Biochemist: The target is 2,3,4,5-tetrahydropyridine-2,6-carboxylate N-succinyltransferase from Pseudomonadota, possibly just one domain: MIVEEGSVISMGVYLGQSTKIYDRETGEVHYGRVPAGSVVVSGNLPSKDGKYSLYCAVIVKKVDAKTRW

The starting binder is an antibody Fv: VH: QVQLQESGPGLVKPSETLSLTCTVSGGSVSVNSWSWIRQPPGKGLEWIGYILNNGRIDYNPSLKSRVTISVDTAKNQFSLNLNSVTAADTAVYYCARLQVFYDSPDNYWVDMDVWGQGTPVTVSS VL: DIVMTQSPLSLPVTPGEPASMSCRSSQSLLNRIGLDLLDWYLQKPGQSPQLLIYLGDVRFSGVSDRFSGSGSGTNFTLKISRVEAEDVGVYYCMQSAQSSLTFGPGTKVDIK

Predicted structure:
Amino acid sequence: MIVEEGSVISMGVYLGQSTKIYDRETGEVHYGRVPAGSVVVSGNLPSKDGKYSLYCAVIVKKVDAKTRW
Amino acid sequence: QVQLQESGPGLVKPSETLSLTCTVSGGSVSVNSWSWIRQPPGKGLEWIGYILNNGRIDYNPSLKSRVTISVDTAKNQFSLNLNSVTAADTAVYYCARLQVFYDSPDNYWVDMDVWGQGTPVTVSS
Amino acid sequence: DIVMTQSPLSLPVTPGEPASMSCRSSQSLLNRIGLDLLDWYLQKPGQSPQLLIYLGDVRFSGVSDRFSGSGSGTNFTLKISRVEAEDVGVYYCMQSAQSSLTFGPGTKVDIK
């Protein structure tokens, strides 16, 4: 698991090798890596069969170093 | 692709209960969070309430004594009941899917990324 | 409850020109990780509302880059860089900083 520079990981976020990391802006799912400047919070995605709601990490926005904080 | 369709009677008499359903297709009602919103004629949007997929329910304080939101997993629907209606409850009623985000285990926010078409309801004698 | 206000309530626009509208809240919408819990919705004539901007400045999927959100805390701005006829409708801001969600009164955008 790699968390790149300048990312903000909120309290209670799980980040393991199998954790889905959903980028809400692009609609893409990442594994194993949080891109630089990501603001990451907790959310849920449906399971593959749609029967359960599964935990995911969500990238809700990306910020550069000048606008962070 | 989740799609939402409101249904129910378009005319309700004063003092009676307004009952609406939202039918969910392209997804399961039990794995998402849902909201009801209304819009009186010529006016803005008013949030009614939501039910989260963890079972939490919150209502607009101005309506909460009269409103109930529920889920029917067998029919893949969620519902709105609004008791003791008056002419002030005349509006277009929308159902919507909530997305829910947590910045800690106890704090969250939401937005509404899928909306139904809306169903007009008139309260009149 | 957090009171949301918008100005102007009516915004006549000329196609091809920029347009700007504001939203204010009675309390700060910043959460503890620095996110503004402010969204913009567009309701085109005869249609349901649609999510346009979330977290103050992030465009929702499929939204034109002519739309941009800015501001923080209690004061927010939505801009259209070049107005098109399809942009006509009512723009609502909404806060989710409290569980009791509140919308602003809307800014009605019309072609003059």

Where do they meet?

Structural biologist: On strands bearing the target's Val39, Val41, Val58, Val60 and Lys61, and on loops bearing Met11, Arg24 and Asp49 to Tyr52. Antibody residues take H: or L: and are numbered sequentially along each chain; unprefixed residues are the target's. Every structure and binding effect here, however plausible, is computed rather than measured.

Biochemist: What does phenylalanine in place of H:Ser28 do?

Structural biologist: This CDR-H1 serine only grazes Gly50. The mutant is predicted to bind more tightly and becomes the running best. The ring lies against Gly50 and Lys51, probably covering loop surface that serine is too short to reach.

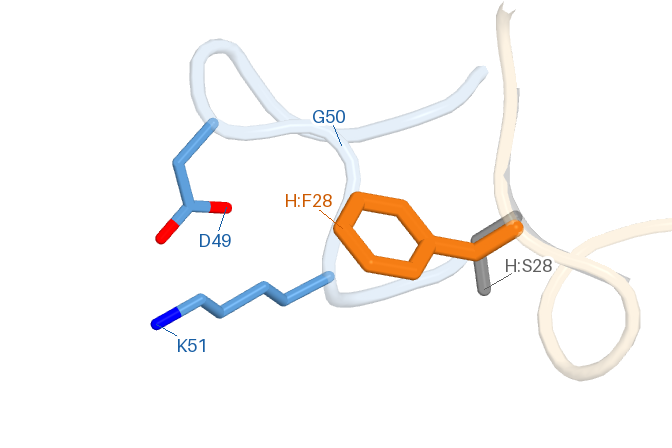
Phenylalanine (orange) in place of H:Ser28 (gray), with target residues Asp49, Gly50 and Lys51 (blue). In every panel, a dashed line is a polar contact in that particular model; the text follows the consensus of the predictions, so the two can differ.

Biochemist: With that carried forward, what about glutamine in place of L:Asp57?

Structural biologist: The aspartate, in CDR-L2, forms a salt bridge with Lys61. The mutation is computed to be unfavorable. Glutamine hardly reaches the lysine, and H:Ser104 and H:Pro105 lose their contacts with Met11. A neutral amide presumably cannot replace the charge pairing.

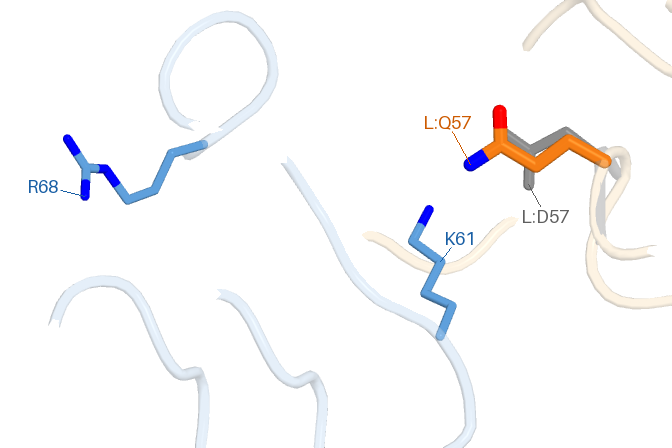
Glutamine in place of L:Asp57, with Lys61 and Arg68.

Biochemist: And glycine in place of L:Asp57?

Structural biologist: It replaces the same partner of Lys61, and binding is again predicted to be weaker. Glycine makes no lasting target contact, and the same Met11 contacts go, although H:Asp103 gains a backbone hydrogen bond to Ser10. Both replacements suggest that the negative charge helps, so aspartate stays.

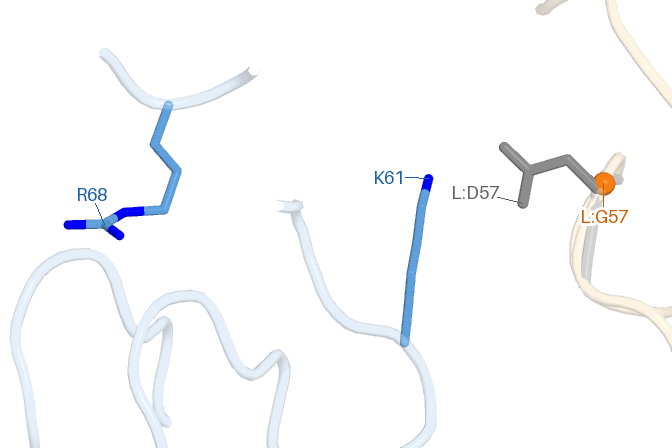
Glycine in place of L:Asp57, with Lys61 and Arg68.

Biochemist: How does threonine in place of L:Tyr54 fare?

Structural biologist: This framework tyrosine rests against Arg24. The mutant is predicted to bind more weakly than the running best. Threonine scarcely meets the arginine, and new contacts from L:Phe60 to Arg24 and H:Trp109 to Val60 do not compensate. A broad aromatic face probably suits arginine's flat, charged end.

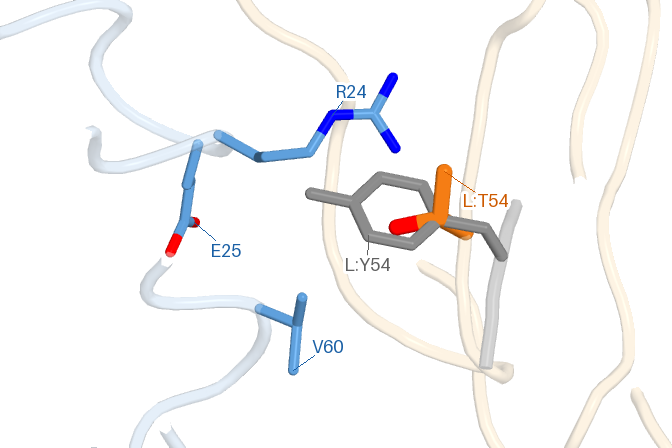
Threonine in place of L:Tyr54, with Arg24, Glu25 and Val60.

Biochemist: What about tyrosine in place of H:Phe28?

Structural biologist: The phenylalanine covers Gly50 and Lys51. Predicted binding is about the same, so it stays. Tyrosine touches the same residues, suggesting that the ring does the work and the hydroxyl adds little.

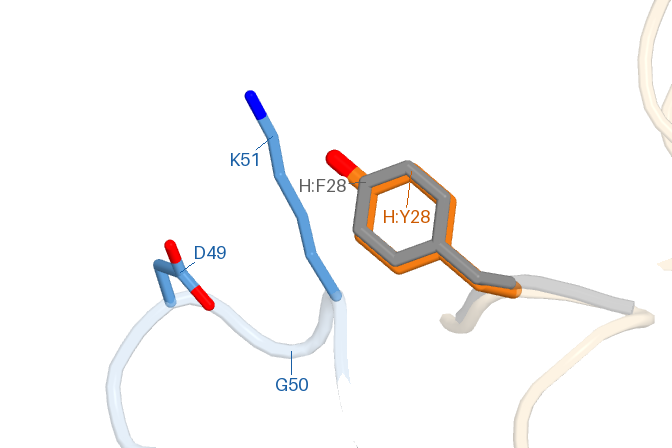
Tyrosine in place of H:Phe28, with Asp49, Gly50 and Lys51.

Biochemist: And threonine in place of L:Leu35?

Structural biologist: The leucine, in CDR-L1, sits against Val39 and Lys61. This mutation is computed to be roughly neutral and is not kept. Threonine retains Lys61 but loses Val39. Elsewhere, H:Trp109 meets Val60, L:Asp36 forms a salt bridge with Lys66, and L:Asp57 lies near the like-charged Asp64. The gains and losses may cancel.

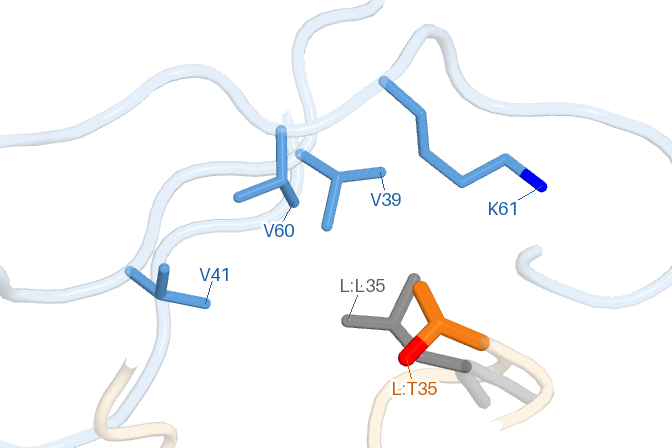
Threonine in place of L:Leu35, with Val39, Val41, Val60 and Lys61.

Biochemist: What happens with phenylalanine in place of H:Trp109?

Structural biologist: The tryptophan, in CDR-H3, leans on Val41. The mutant is predicted to bind far more tightly and is the new running best. Phenylalanine still touches Val41, while H:Pro105 gains contact with Gly12 and L:Ile33 with Val8. The smaller ring may let neighboring loops settle closer, though the contacts do not fully explain so large a gain.

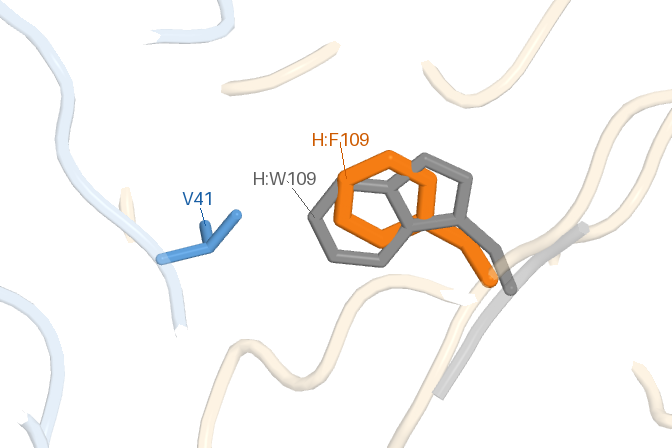
Phenylalanine in place of H:Trp109, with Val41.

Biochemist: With both new phenylalanines present, what about aspartate in place of L:Leu35?

Structural biologist: Leucine now touches Val39, Val60 and Lys61. The mutation is computed to be strongly unfavorable. Aspartate forms a salt bridge with Lys61, and L:Tyr54 gains a hydrogen bond to the Val60 backbone, but this position loses both valines. Since threonine is tolerated in the earlier design, the likely problem is a charge losing its water beside hydrophobic surface.

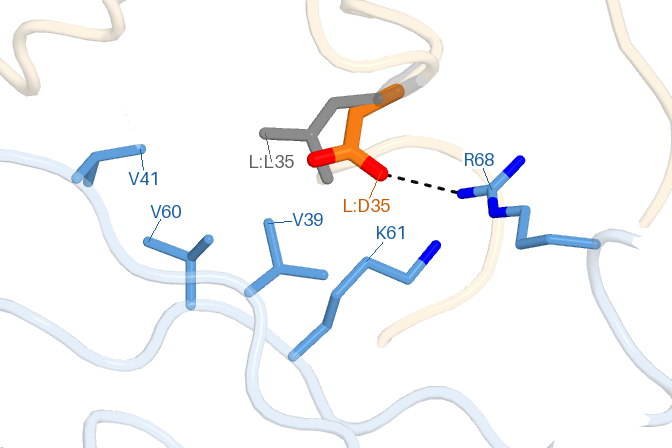
Aspartate in place of L:Leu35, with Val39, Val41, Val60, Lys61 and Arg68.

Biochemist: And lysine in place of H:Gln99?

Structural biologist: This CDR-H3 glutamine just brushes Arg24. Predicted binding hardly changes, and the running best stands. Lysine only skims Arg24 and Asn44, probably too loosely for its charge to matter.

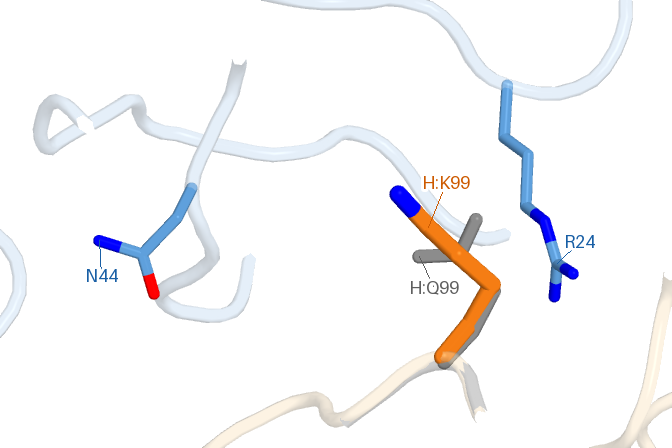
Lysine in place of H:Gln99, with Arg24 and Asn44.

Biochemist: What does aspartate in place of H:Phe101 do?

Structural biologist: That CDR-H3 ring nestles among Arg24, Val41, Val58 and Val60. The mutant is predicted to bind far more weakly. Aspartate forms a salt bridge with Arg24 and still touches Val41 and Val60, but loses Val58. Other contacts shift too, with H:Phe28 and H:Val31 leaving Lys51 and H:Pro105 leaving Met11. The ion pair seemingly cannot repay swapping a large nonpolar ring for a charge among valines.

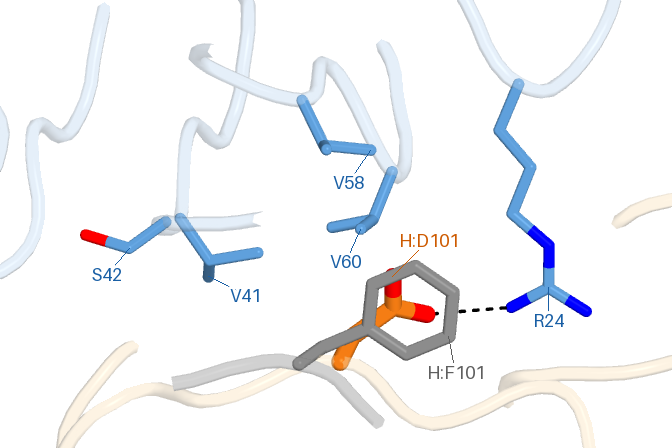
Aspartate in place of H:Phe101, with Arg24, Val41, Ser42, Val58 and Val60.

Biochemist: How about leucine in place of L:Val58?

Structural biologist: The valine, in CDR-L2, contacts Glu25 and Lys61. The computed effect is about neutral, so valine remains. Leucine keeps only Lys61, while L:Ile33 loses Ser10 and L:Asp57 loses its salt bridge. The contacts do not explain why this costs so little, and it cautions against crediting that bridge alone for the aspartate's value.

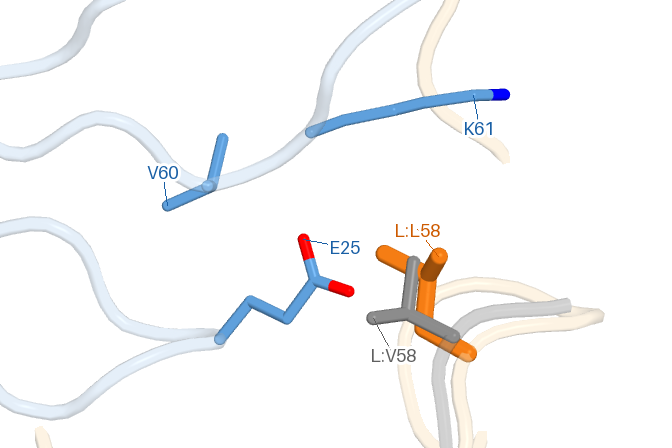
Leucine in place of L:Val58, with Glu25, Val60 and Lys61.

Biochemist: And glutamate in place of H:Ser104?

Structural biologist: In the running best, this CDR-H3 serine has only a glancing contact with Met11. The mutant is predicted to bind about as tightly and is not kept. Glutamate is just as peripheral, probably staying in water, although H:Pro105 loses Gly12.

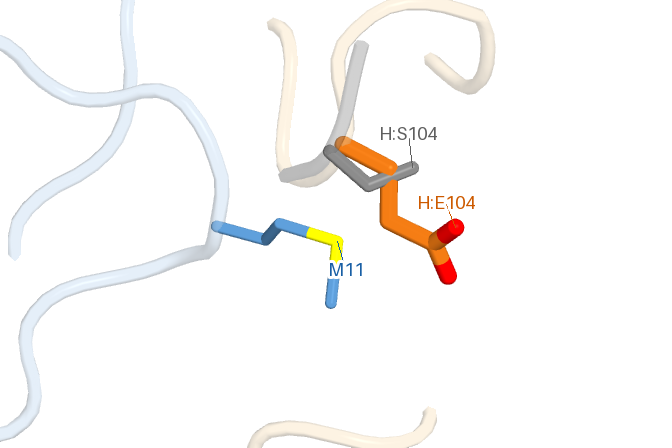
Glutamate in place of H:Ser104, with Met11.

Biochemist: What about alanine in place of L:Tyr54?

Structural biologist: The tyrosine still lies against Arg24. Weaker binding is predicted. Alanine makes little contact with the arginine, and H:Pro105 loses Gly12. As with threonine, a small side chain appears unable to stand in for the ring.

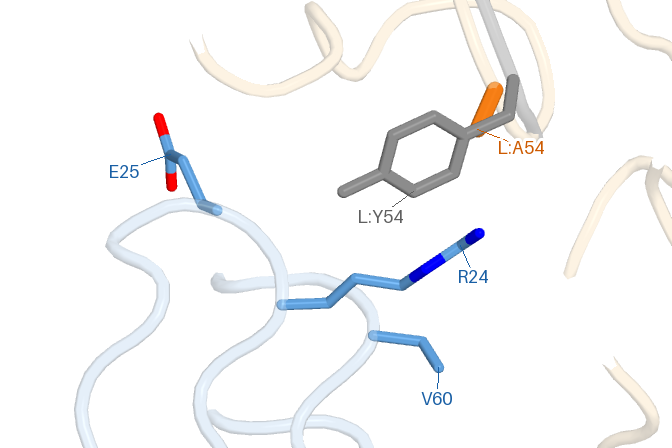
Alanine in place of L:Tyr54, with Arg24, Glu25 and Val60.

Biochemist: And glutamine in place of L:Tyr54?

Structural biologist: Here a longer, polar side chain replaces the ring beside Arg24. That is computed to be strongly unfavorable. Glutamine hardly engages the arginine, though H:Val31 gains a backbone hydrogen bond to Ser53. Length evidently does not replace an aromatic face, but the contacts leave unclear why it fares worse than alanine.

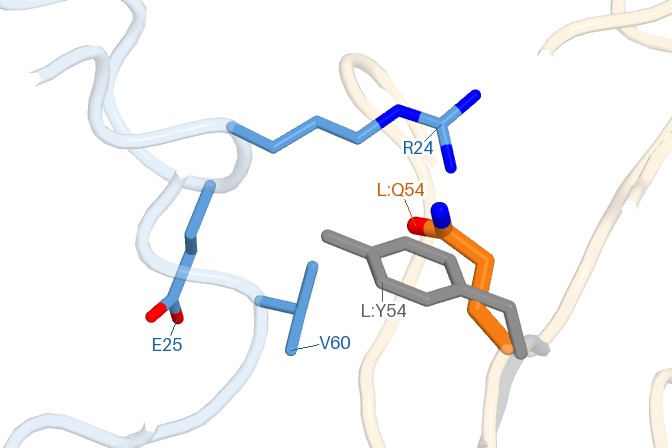
Glutamine in place of L:Tyr54, with Arg24, Glu25 and Val60.

Biochemist: What happens with glutamate in place of L:Tyr54?

Structural biologist: This puts a negative charge where the ring meets Arg24. The mutant is predicted to bind far more weakly. Glutamate does form a salt bridge with Arg24, while H:Phe28 loses Lys51. Arg24 already pairs with H:Asp111 in the running best, so another acid may offer little. All the replacements here point to the value of the ring.

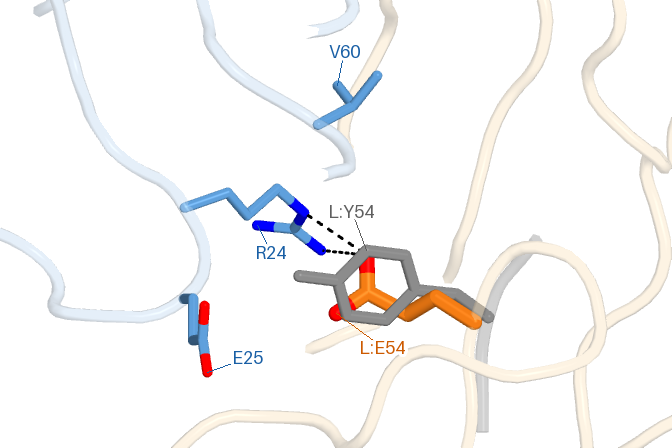
Glutamate in place of L:Tyr54, with Arg24, Glu25 and Val60.

Biochemist: Which design is best overall?

Structural biologist: The one with phenylalanine in place of both H:Ser28 and H:Trp109. It is predicted to bind far more tightly than the start, with a confidently modelled interface: VH: QVQLQESGPGLVKPSETLSLTCTVSGGFVSVNSWSWIRQPPGKGLEWIGYILNNGRIDYNPSLKSRVTISVDTAKNQFSLNLNSVTAADTAVYYCARLQVFYDSPDNYFVDMDVWGQGTPVTVSS VL: DIVMTQSPLSLPVTPGEPASMSCRSSQSLLNRIGLDLLDWYLQKPGQSPQLLIYLGDVRFSGVSDRFSGSGSGTNFTLKISRVEAEDVGVYYCMQSAQSSLTFGPGTKVDIK

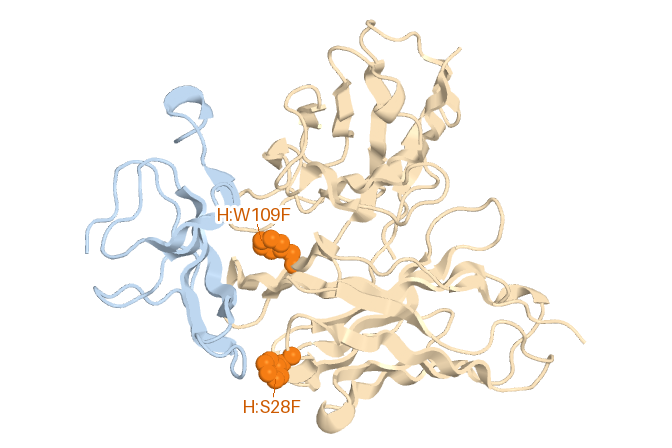
The whole final complex, with the target pale blue, the binder pale orange and side chains that differ from the start as orange spheres.

Biochemist: So what does this target want from a binder?

Structural biologist: The predictions favor nonpolar cover for its strand valines: H:Phe101 in the middle, phenylalanine rather than tryptophan at position H:109, and L:Leu35 alongside, where threonine is tolerated in an earlier design. They also favor an aromatic ring at H:28 against Gly50 and Lys51, L:Tyr54 against Arg24, and the negative charge of L:Asp57 near Lys61.

The modelled interface also includes the salt bridge from H:Asp111 to Arg24 and hydrogen bonds from H:Asn53 to Ser53 and between the H:Tyr102 and Ser42 backbones, though no mutation tests these. H:Gln99, H:Ser104 and L:Val58 each tolerate the one replacement tried.

Above all, the predictions argue against trading packing for charge. Acids in place of L:Leu35, H:Phe101 and L:Tyr54 each make a salt bridge, yet each is predicted to bind far more weakly.